Designing a nanobody against a bacterial 6-O-methylguanine DNA methyltransferase

The binder covers a surface of helices and loops, where a largely nonpolar patch lies beside several arginines. This surface belongs to a bacterial 6-O-methylguanine DNA methyltransferase DNA binding domain protein.

Target sequence: MKNKKDNIFEEIYKIVKKIPCGKVATYGQIAIMIGNPRLSRVVGYAMSSCPYKDVPCHRVVNRFGELAKTFGENGSEEQKIRLENEEVYVEESGCVDLKEYIWNGK

Starting nanobody sequence: EVQLVESGGGLVQPGRSLTLSCAASGFTSRNTIMGWYRQAPGKQRELVAAIFIEAAYYADSVKGRFTISRDNAKNSIYLQMNSLRPEDTALYYCAAFTFDFDDDTDYWGQGTQVTVSS

In silico complex, binder last:
């Protein structure tokens, strides 16, 4: 039996699948696109819980461009490697320059 | 405290244009999503457009007709609404969202009425 939280995760994953290679989105952007701006933390939980390998959860960062500390087994280093393989530069601070890489939502 | 004040609503004929403005005060972060929502009588509030940095998002029903923009010097966002239709009739709200860092704070204006009617 799926609860209400599981249904919202699938809506989140549908949006995350649209983020292009070479771009990033923030938790807040995805929450806005779902139509409920208060869901940014739920988006974060959906990223950490994602059971699908074809959903590019590594392309989601916070509003400052910071990578997730608990991404995959190797934390932010795994996320960094995946982003750099897509030519998204991760600064030594652990952040992505959102002005350069932010997805326009199309 | 953050305050959002909308203006620019009114009664217009189909096919005409309006520009909505939202002036923010108490607003301290450039990394905030701002946007426009609307609510027609008997309907749920829905996203119209949102802006973050240079990225803009639009509801499908308004793409190609509405344009959101931001003027950081005036701490304001705007919604240019072209080719207005009766279905665009609604109360339009300005909103700002400061997500992340364990603080999901949202701010809403009081709304400005747009009525599209002959």
């Amino acid at each position: 039996m799926k609860n209400k939280k599981d249904n919202i995760f699938e809506e989140i994953y549908k949006i995350v699948k649209k983020i292009p290679c070479g771009k990033v989105a923030t938790y807040g952007q995805i929450a806005i696109m779902i139509g409920n701006p208060r869901l940014s933390r739920v988006v974060g939980y959906a990223m950490s819980s994602c059971p699908y390998k074809d959903v590019p959860c590594h392309r989601v960062v916070n509003r400052f461009g910071e990578l997730a500390k608990t991404f995959g087994e190797n934390g932010s280093e795994e996320q960094k490697i995946r982003l750099e393989n897509e030519e998204v530069y991760v600064e030594e601070s652990g952040c992505v320059d959102l002005k350069e890489y932010i997805w326009n939502g199309k | 405290e953050v305050q959002l004040v909308e203006s620019g609503g009114g009664l217009v004929q189909p096919g005409r244009s309006l520009t909505l403005s939202c002036a923010a005060s108490g607003f301290t972060s450039r990394n905030t999503i701002m946007g426009w929502y609307r609510q027609a009588p008997g309907k749920q509030r829905e996203l119209v457009a949102a802006i973050f940095i240079e990225a803009a998002y639009y509801a499908d029903s308004v793409k190609g007709r509405f344009t959101i923009s931001r003027d950081n010097a005036k701490n304001s966002i705007y919604l240019q609404m072209n080719s207005l239709r009766p279905e665009d009739t609604a109360l339009y709200y300005c909103a700002a969202f400061t997500f992340d860092f364990d603080d999901d704070t949202d701010y809403w204006g009081q709304g400005t009425q747009v009525t599209v009617s002959s």

All structures and binding outcomes here are computed, and none is measured. Residues are numbered sequentially along each chain, not by an antibody scheme. Each round mutates the parent, the best design so far, in its binding loops (CDR1, CDR2 and CDR3).

1. Will F to L at position 52 and A to T at position 56 let the binder engage the target more strongly? No, it is predicted to bind about as strongly, so the parent stays. In CDR2, F52 rests against target T26, Q29, L98 and I102, while the smaller leucine reaches only T26. T56 gains a hydrogen bond between its backbone and that of target N104, but the backbone of binder N31 loses its bond to target R63. The gains and losses may cancel.

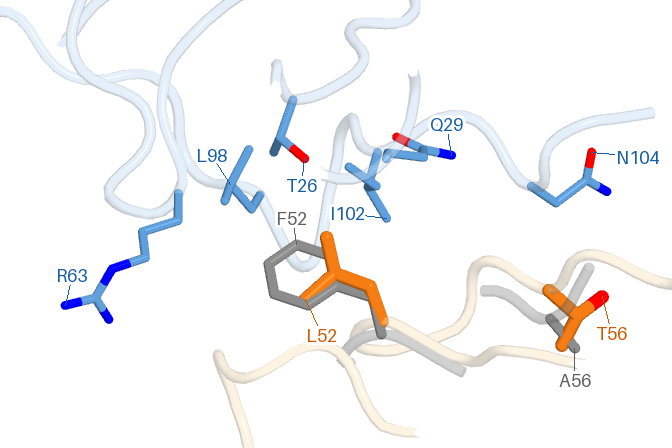
F to L at position 52 and A to T at position 56, with old side chains gray, new ones orange, and target residues including T26, Q29 and N104 blue. Throughout, dashed lines are the polar contacts of just the one model drawn; the discussion ignores those that don't recur across predictions.

2. Is D to T at position 100, with D to E at position 106, a downgrade from the parent? Yes, a large predicted downgrade. In the parent's CDR3, D100 touches target N62 and hydrogen-bonds to the R63 backbone, while D106 forms a salt bridge with target R38. Threonine removes a charge and glutamate extends one further out. Either could matter, but the variant cannot be placed reliably on the target.

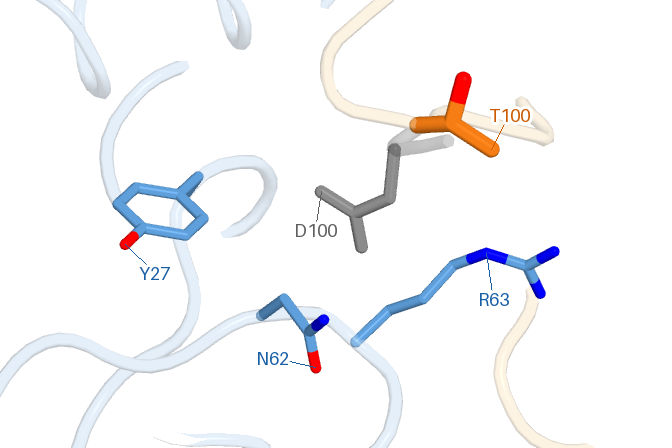
D to T at position 100, with target Y27, N62 and R63.

3. Would N to E at position 31 and F to L at position 101 make the binder better? Probably not; it looks worse. N31 in CDR1 hydrogen-bonds with target R63, whereas F101 in CDR3 has no lasting contact. Disturbing the asparagine's bonds is a plausible cause, though the variant's own contacts are uncertain.

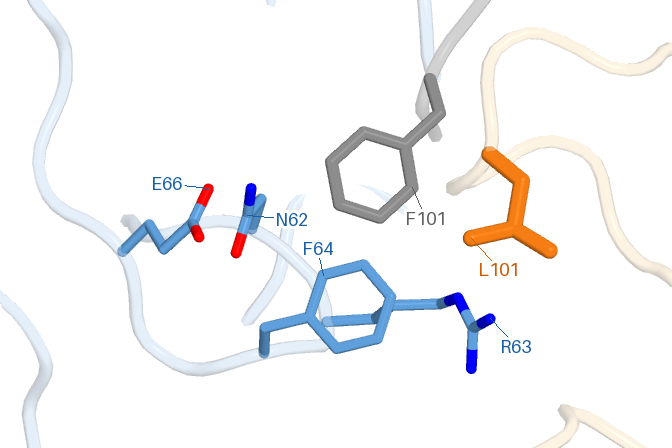
F to L at position 101, with target N62, R63, F64 and E66.

4. Will F to Y at position 52 and D to R at position 102 strengthen binding? No, predicted binding is far weaker, with no dependable pose. Tyrosine adds a hydroxyl where F52 meets nonpolar target L98 and I102. In CDR3, D102 only grazes target R41, but an arginine there could repel it.

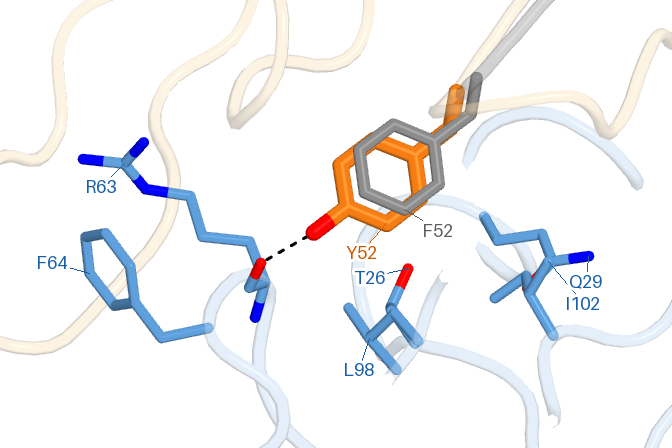
F to Y at position 52, with target T26, Q29, L98 and I102.

5. Should I to F at position 53, A to V at position 55 and F to R at position 101 be considered a downgrade? No, a predicted upgrade, and this becomes the parent. In CDR2, F53 keeps target L98 and trades K99 for I102, while position 55 moves from target N104 to Q29 and M33. Unlike the unengaged phenylalanine, R101 hydrogen-bonds to target Y27, touches G44 and bonds to R41 through its backbone. These gains may together outweigh the losses, which include binder Y57's hydrogen bond to target Q29.

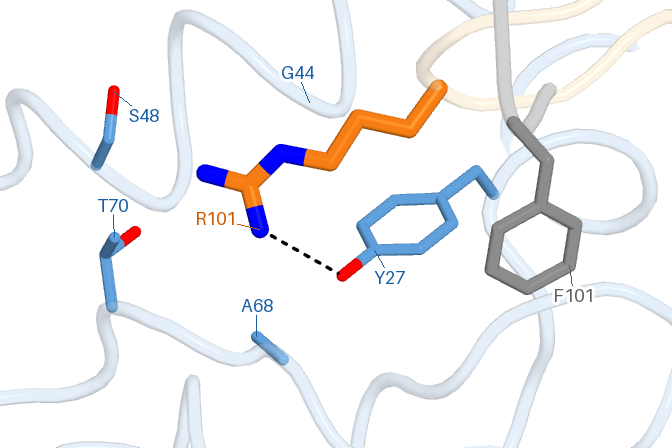
F to R at position 101, with the old binder laid onto the new pose, and target Y27, G44 and S48.

6. Would F to D at position 52, D to H at position 100 and R to S at position 101 improve the binder? Probably not; it looks far worse, and its placement is unresolved. Aspartate puts a charge where F52 lies against target T26, Q29 and I32. Histidine removes the acid beside target R63, and serine is probably too short to reach target Y27.

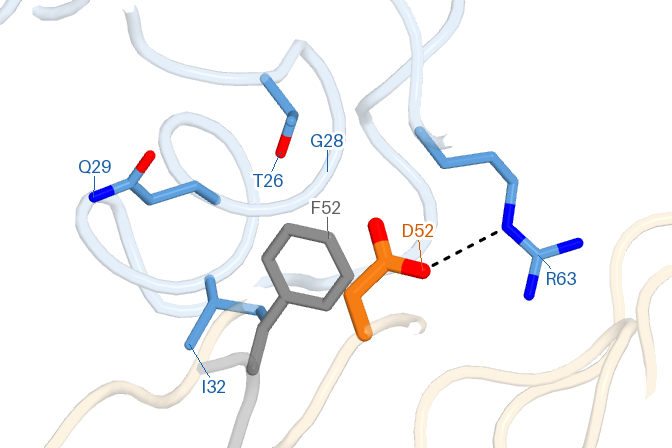
F to D at position 52, with target T26, Q29 and I32.

7. Will F to L at position 52 and D to Y at position 104 let the binder hold the target more strongly? Yes, more strongly in the prediction, and both carry forward. L52 fits against target G28 and Q29. In CDR3, position 104 gives up a salt bridge with target R41 to lay a ring against R38, and binder N31 and T32 gain hydrogen bonds to target R63. Leucine brings no gain in round 1, which hints that tyrosine helps, but the backgrounds differ.

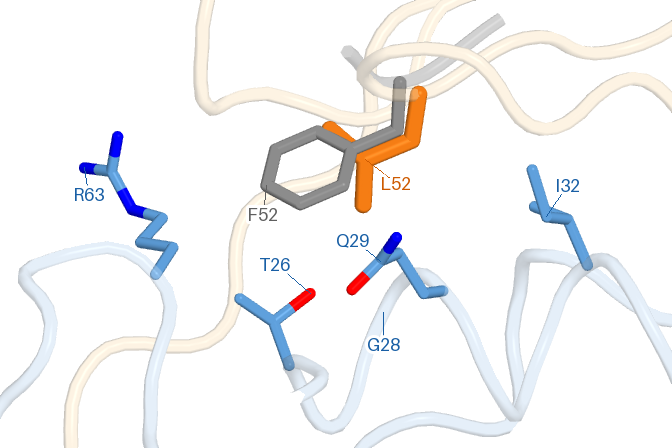
F to L at position 52, with target T26, G28, Q29 and I32.

8. Do F to Y at position 53, F to L at position 99 and D to S at position 100 amount to a downgrade? Yes, a computed downgrade. Y53 keeps target I102 but loses T26 and Q29, and L99 in CDR3 keeps target S40 but loses R41. By now D100 forms a salt bridge with target R63 and touches F64, and serine does neither. The cost may be shared among these thinned contacts.

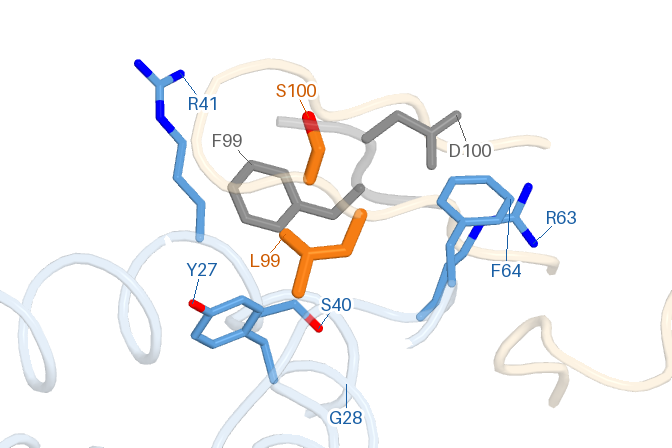
F to L at position 99 and D to S at position 100, with target S40, R41, R63 and F64.

9. Would I to W at position 51 and V to W at position 55 make a better binder? Probably not; it looks far worse. In CDR2, I51 only brushes target I32, while V55 nestles against target Q29, I32 and M33. The bulky tryptophans may crowd this helix or distort the loop, though there is no trustworthy pose to show it.

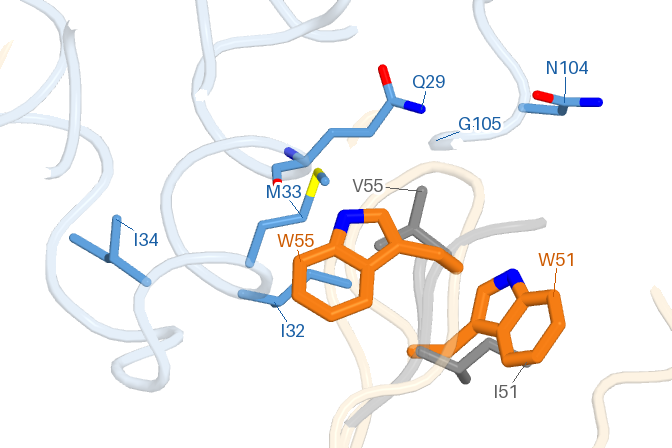
I to W at position 51 and V to W at position 55, laid onto the parent's pose, with target Q29, I32 and M33.

10. Will V to I at position 55 and Y to F at position 57 tighten binding? No, predicted binding is about the same, and the parent stays. I55 keeps valine's contacts and adds target G105. F57 in CDR2 meets target G35 just as tyrosine does, suggesting that the hydroxyl contributes little in this parent.

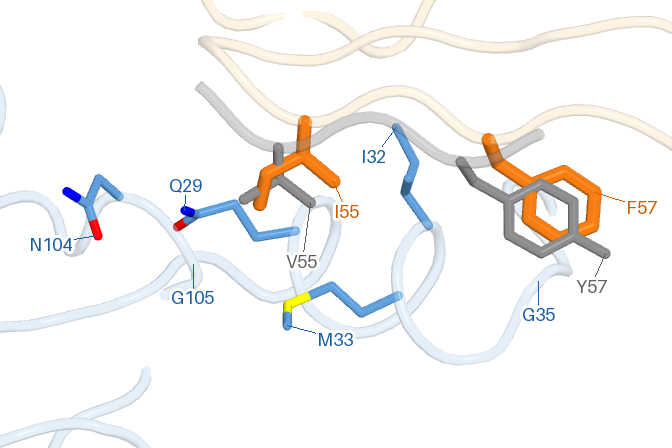
V to I at position 55 and Y to F at position 57, with target Q29, M33, G35 and G105.

11. Is L to N at position 52, with D to Q at position 102, a step down? Yes, it is predicted to be worse. N52 gains hydrogen bonds to target T26 and the Q29 backbone, but Q102 loses the backbone bond that D102 makes with target R41. That loss may be responsible, or the new bonds may not repay the cost of stripping water from asparagine.

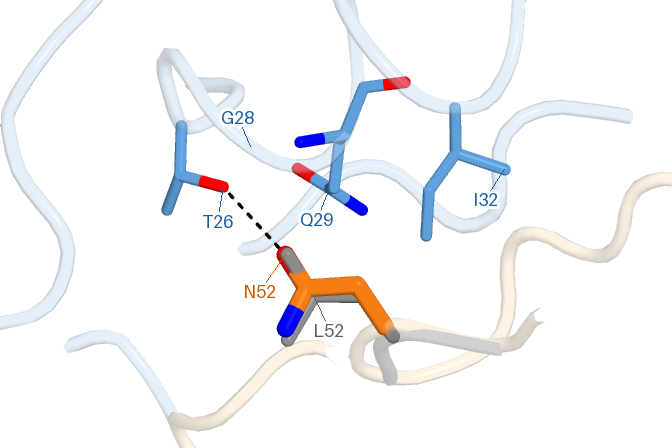
L to N at position 52, with target T26, G28, Q29 and I32.

12. Would N to P at position 31 and D to R at position 100 help? Probably not; the variant looks far worse and has no reliable placement. Both parent residues hold target R63. Proline lacks asparagine's hydrogen-bonding side chain, and arginine replaces an attracting charge with a repelling one, so that hold probably fails.

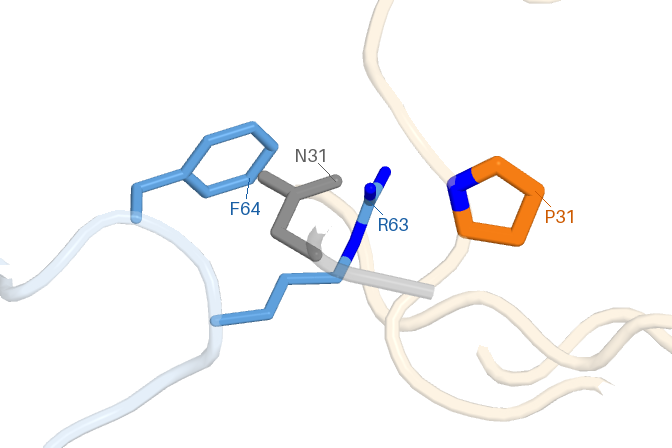
N to P at position 31, laid onto the parent's pose, with target R63 and F64.

13. Will F to R at position 97 and F to P at position 99 give stronger engagement? No, it is expected to be far weaker. In CDR3, F97 covers target P37 and R38, and F99 covers target S40 and R41. The new contacts are unknown, but both rings are gone, arginine brings positive charge to a positive surface, and proline may bend the loop.

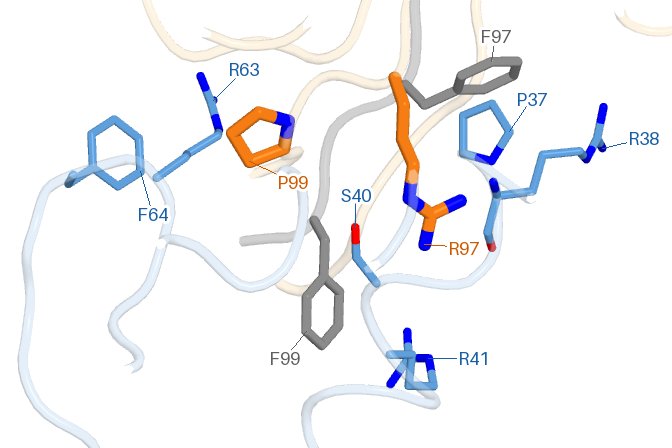
F to R at position 97 and F to P at position 99, laid onto the parent's pose, with target P37, R38, S40 and R41.

14. Should R to S at position 30 and D to T at position 100 count as a downgrade? Yes, a predicted downgrade. R30 in CDR1 only skims target K99, and serine makes no stable contact. T100 hardly reaches target R63 and F64, so the loss of aspartate's salt bridge is the likelier cause.

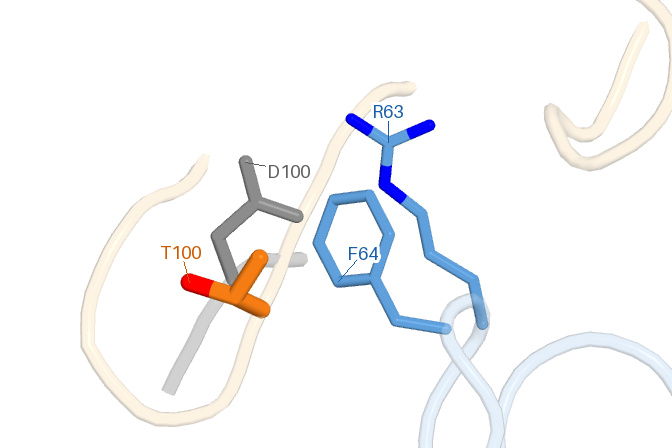
D to T at position 100, with target R63 and F64.

15. Would I to S at position 33, L to Y at position 52 and V to S at position 55 make the binder better? Probably not; it looks far worse, with no clear pose. I33 in CDR1 lies over target G28, I32 and P37, and binder L52 and V55 cover the same helix. The serines probably sacrifice nonpolar packing, and tyrosine may fit poorly in leucine's place.

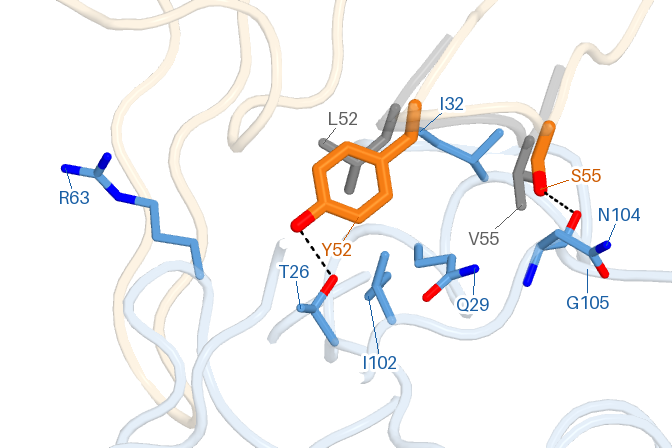
L to Y at position 52 and V to S at position 55, with target T26, Q29 and I32.

16. Will T to V at position 32 and V to L at position 55 let the binder engage more strongly? Yes, more strongly as modelled, and both are kept. V32 in CDR1 leans on target R63 in place of threonine's hydrogen bond. L55 keeps target Q29 and M33 but loses I32. These changes do not clearly explain the gain, though new contacts of binder framework Y37 with target R38, and binder Y104 with target R41, may contribute.

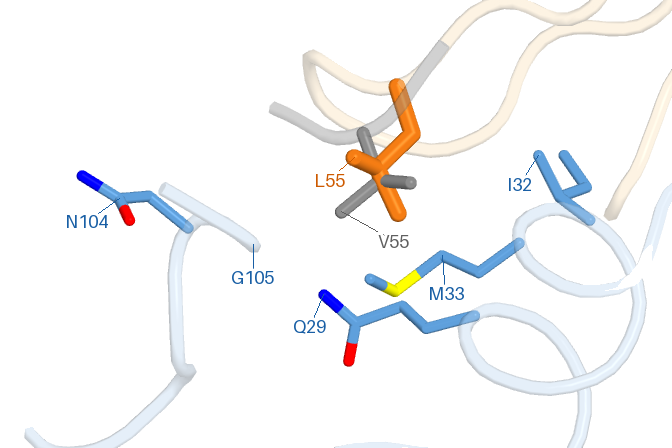
V to L at position 55, with target Q29, I32 and M33.

The best design combines the mutations of rounds 5, 7 and 16. It is predicted to be far better than the start, and its interface is modelled with confidence.

Final sequence: EVQLVESGGGLVQPGRSLTLSCAASGFTSRNVIMGWYRQAPGKQRELVAAILFELAYYADSVKGRFTISRDNAKNSIYLQMNSLRPEDTALYYCAAFTFDRDDYTDYWGQGTQVTVSS

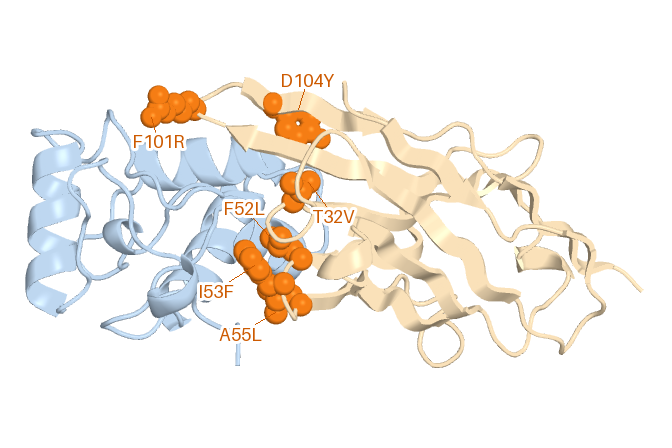
The whole final complex, with the target pale blue, the binder pale orange, and side chains that differ from the start as orange spheres.

The predictions favor nonpolar cover for the target surface from G28 to P37, supplied by binder I33, L52, F53 and a medium-sized aliphatic residue at position 55. Around the target's arginines they favor acids, hydrogen bonding and rings. Binder N31 and D100 hold target R63, binder D106 pairs with target R38, and binder F97, F99 and Y104 lie along the stretch from target P37 to R41. The backbone of binder D102 also bonds to R41, while binder R101 ends up paired with target E66.

The things to avoid are inferred from combined mutations: losing the acid at position 100, arginine at 97 or 102, proline at 31 or 99, polar residues at 33, 52 or 55, and tryptophan at 51 or 55.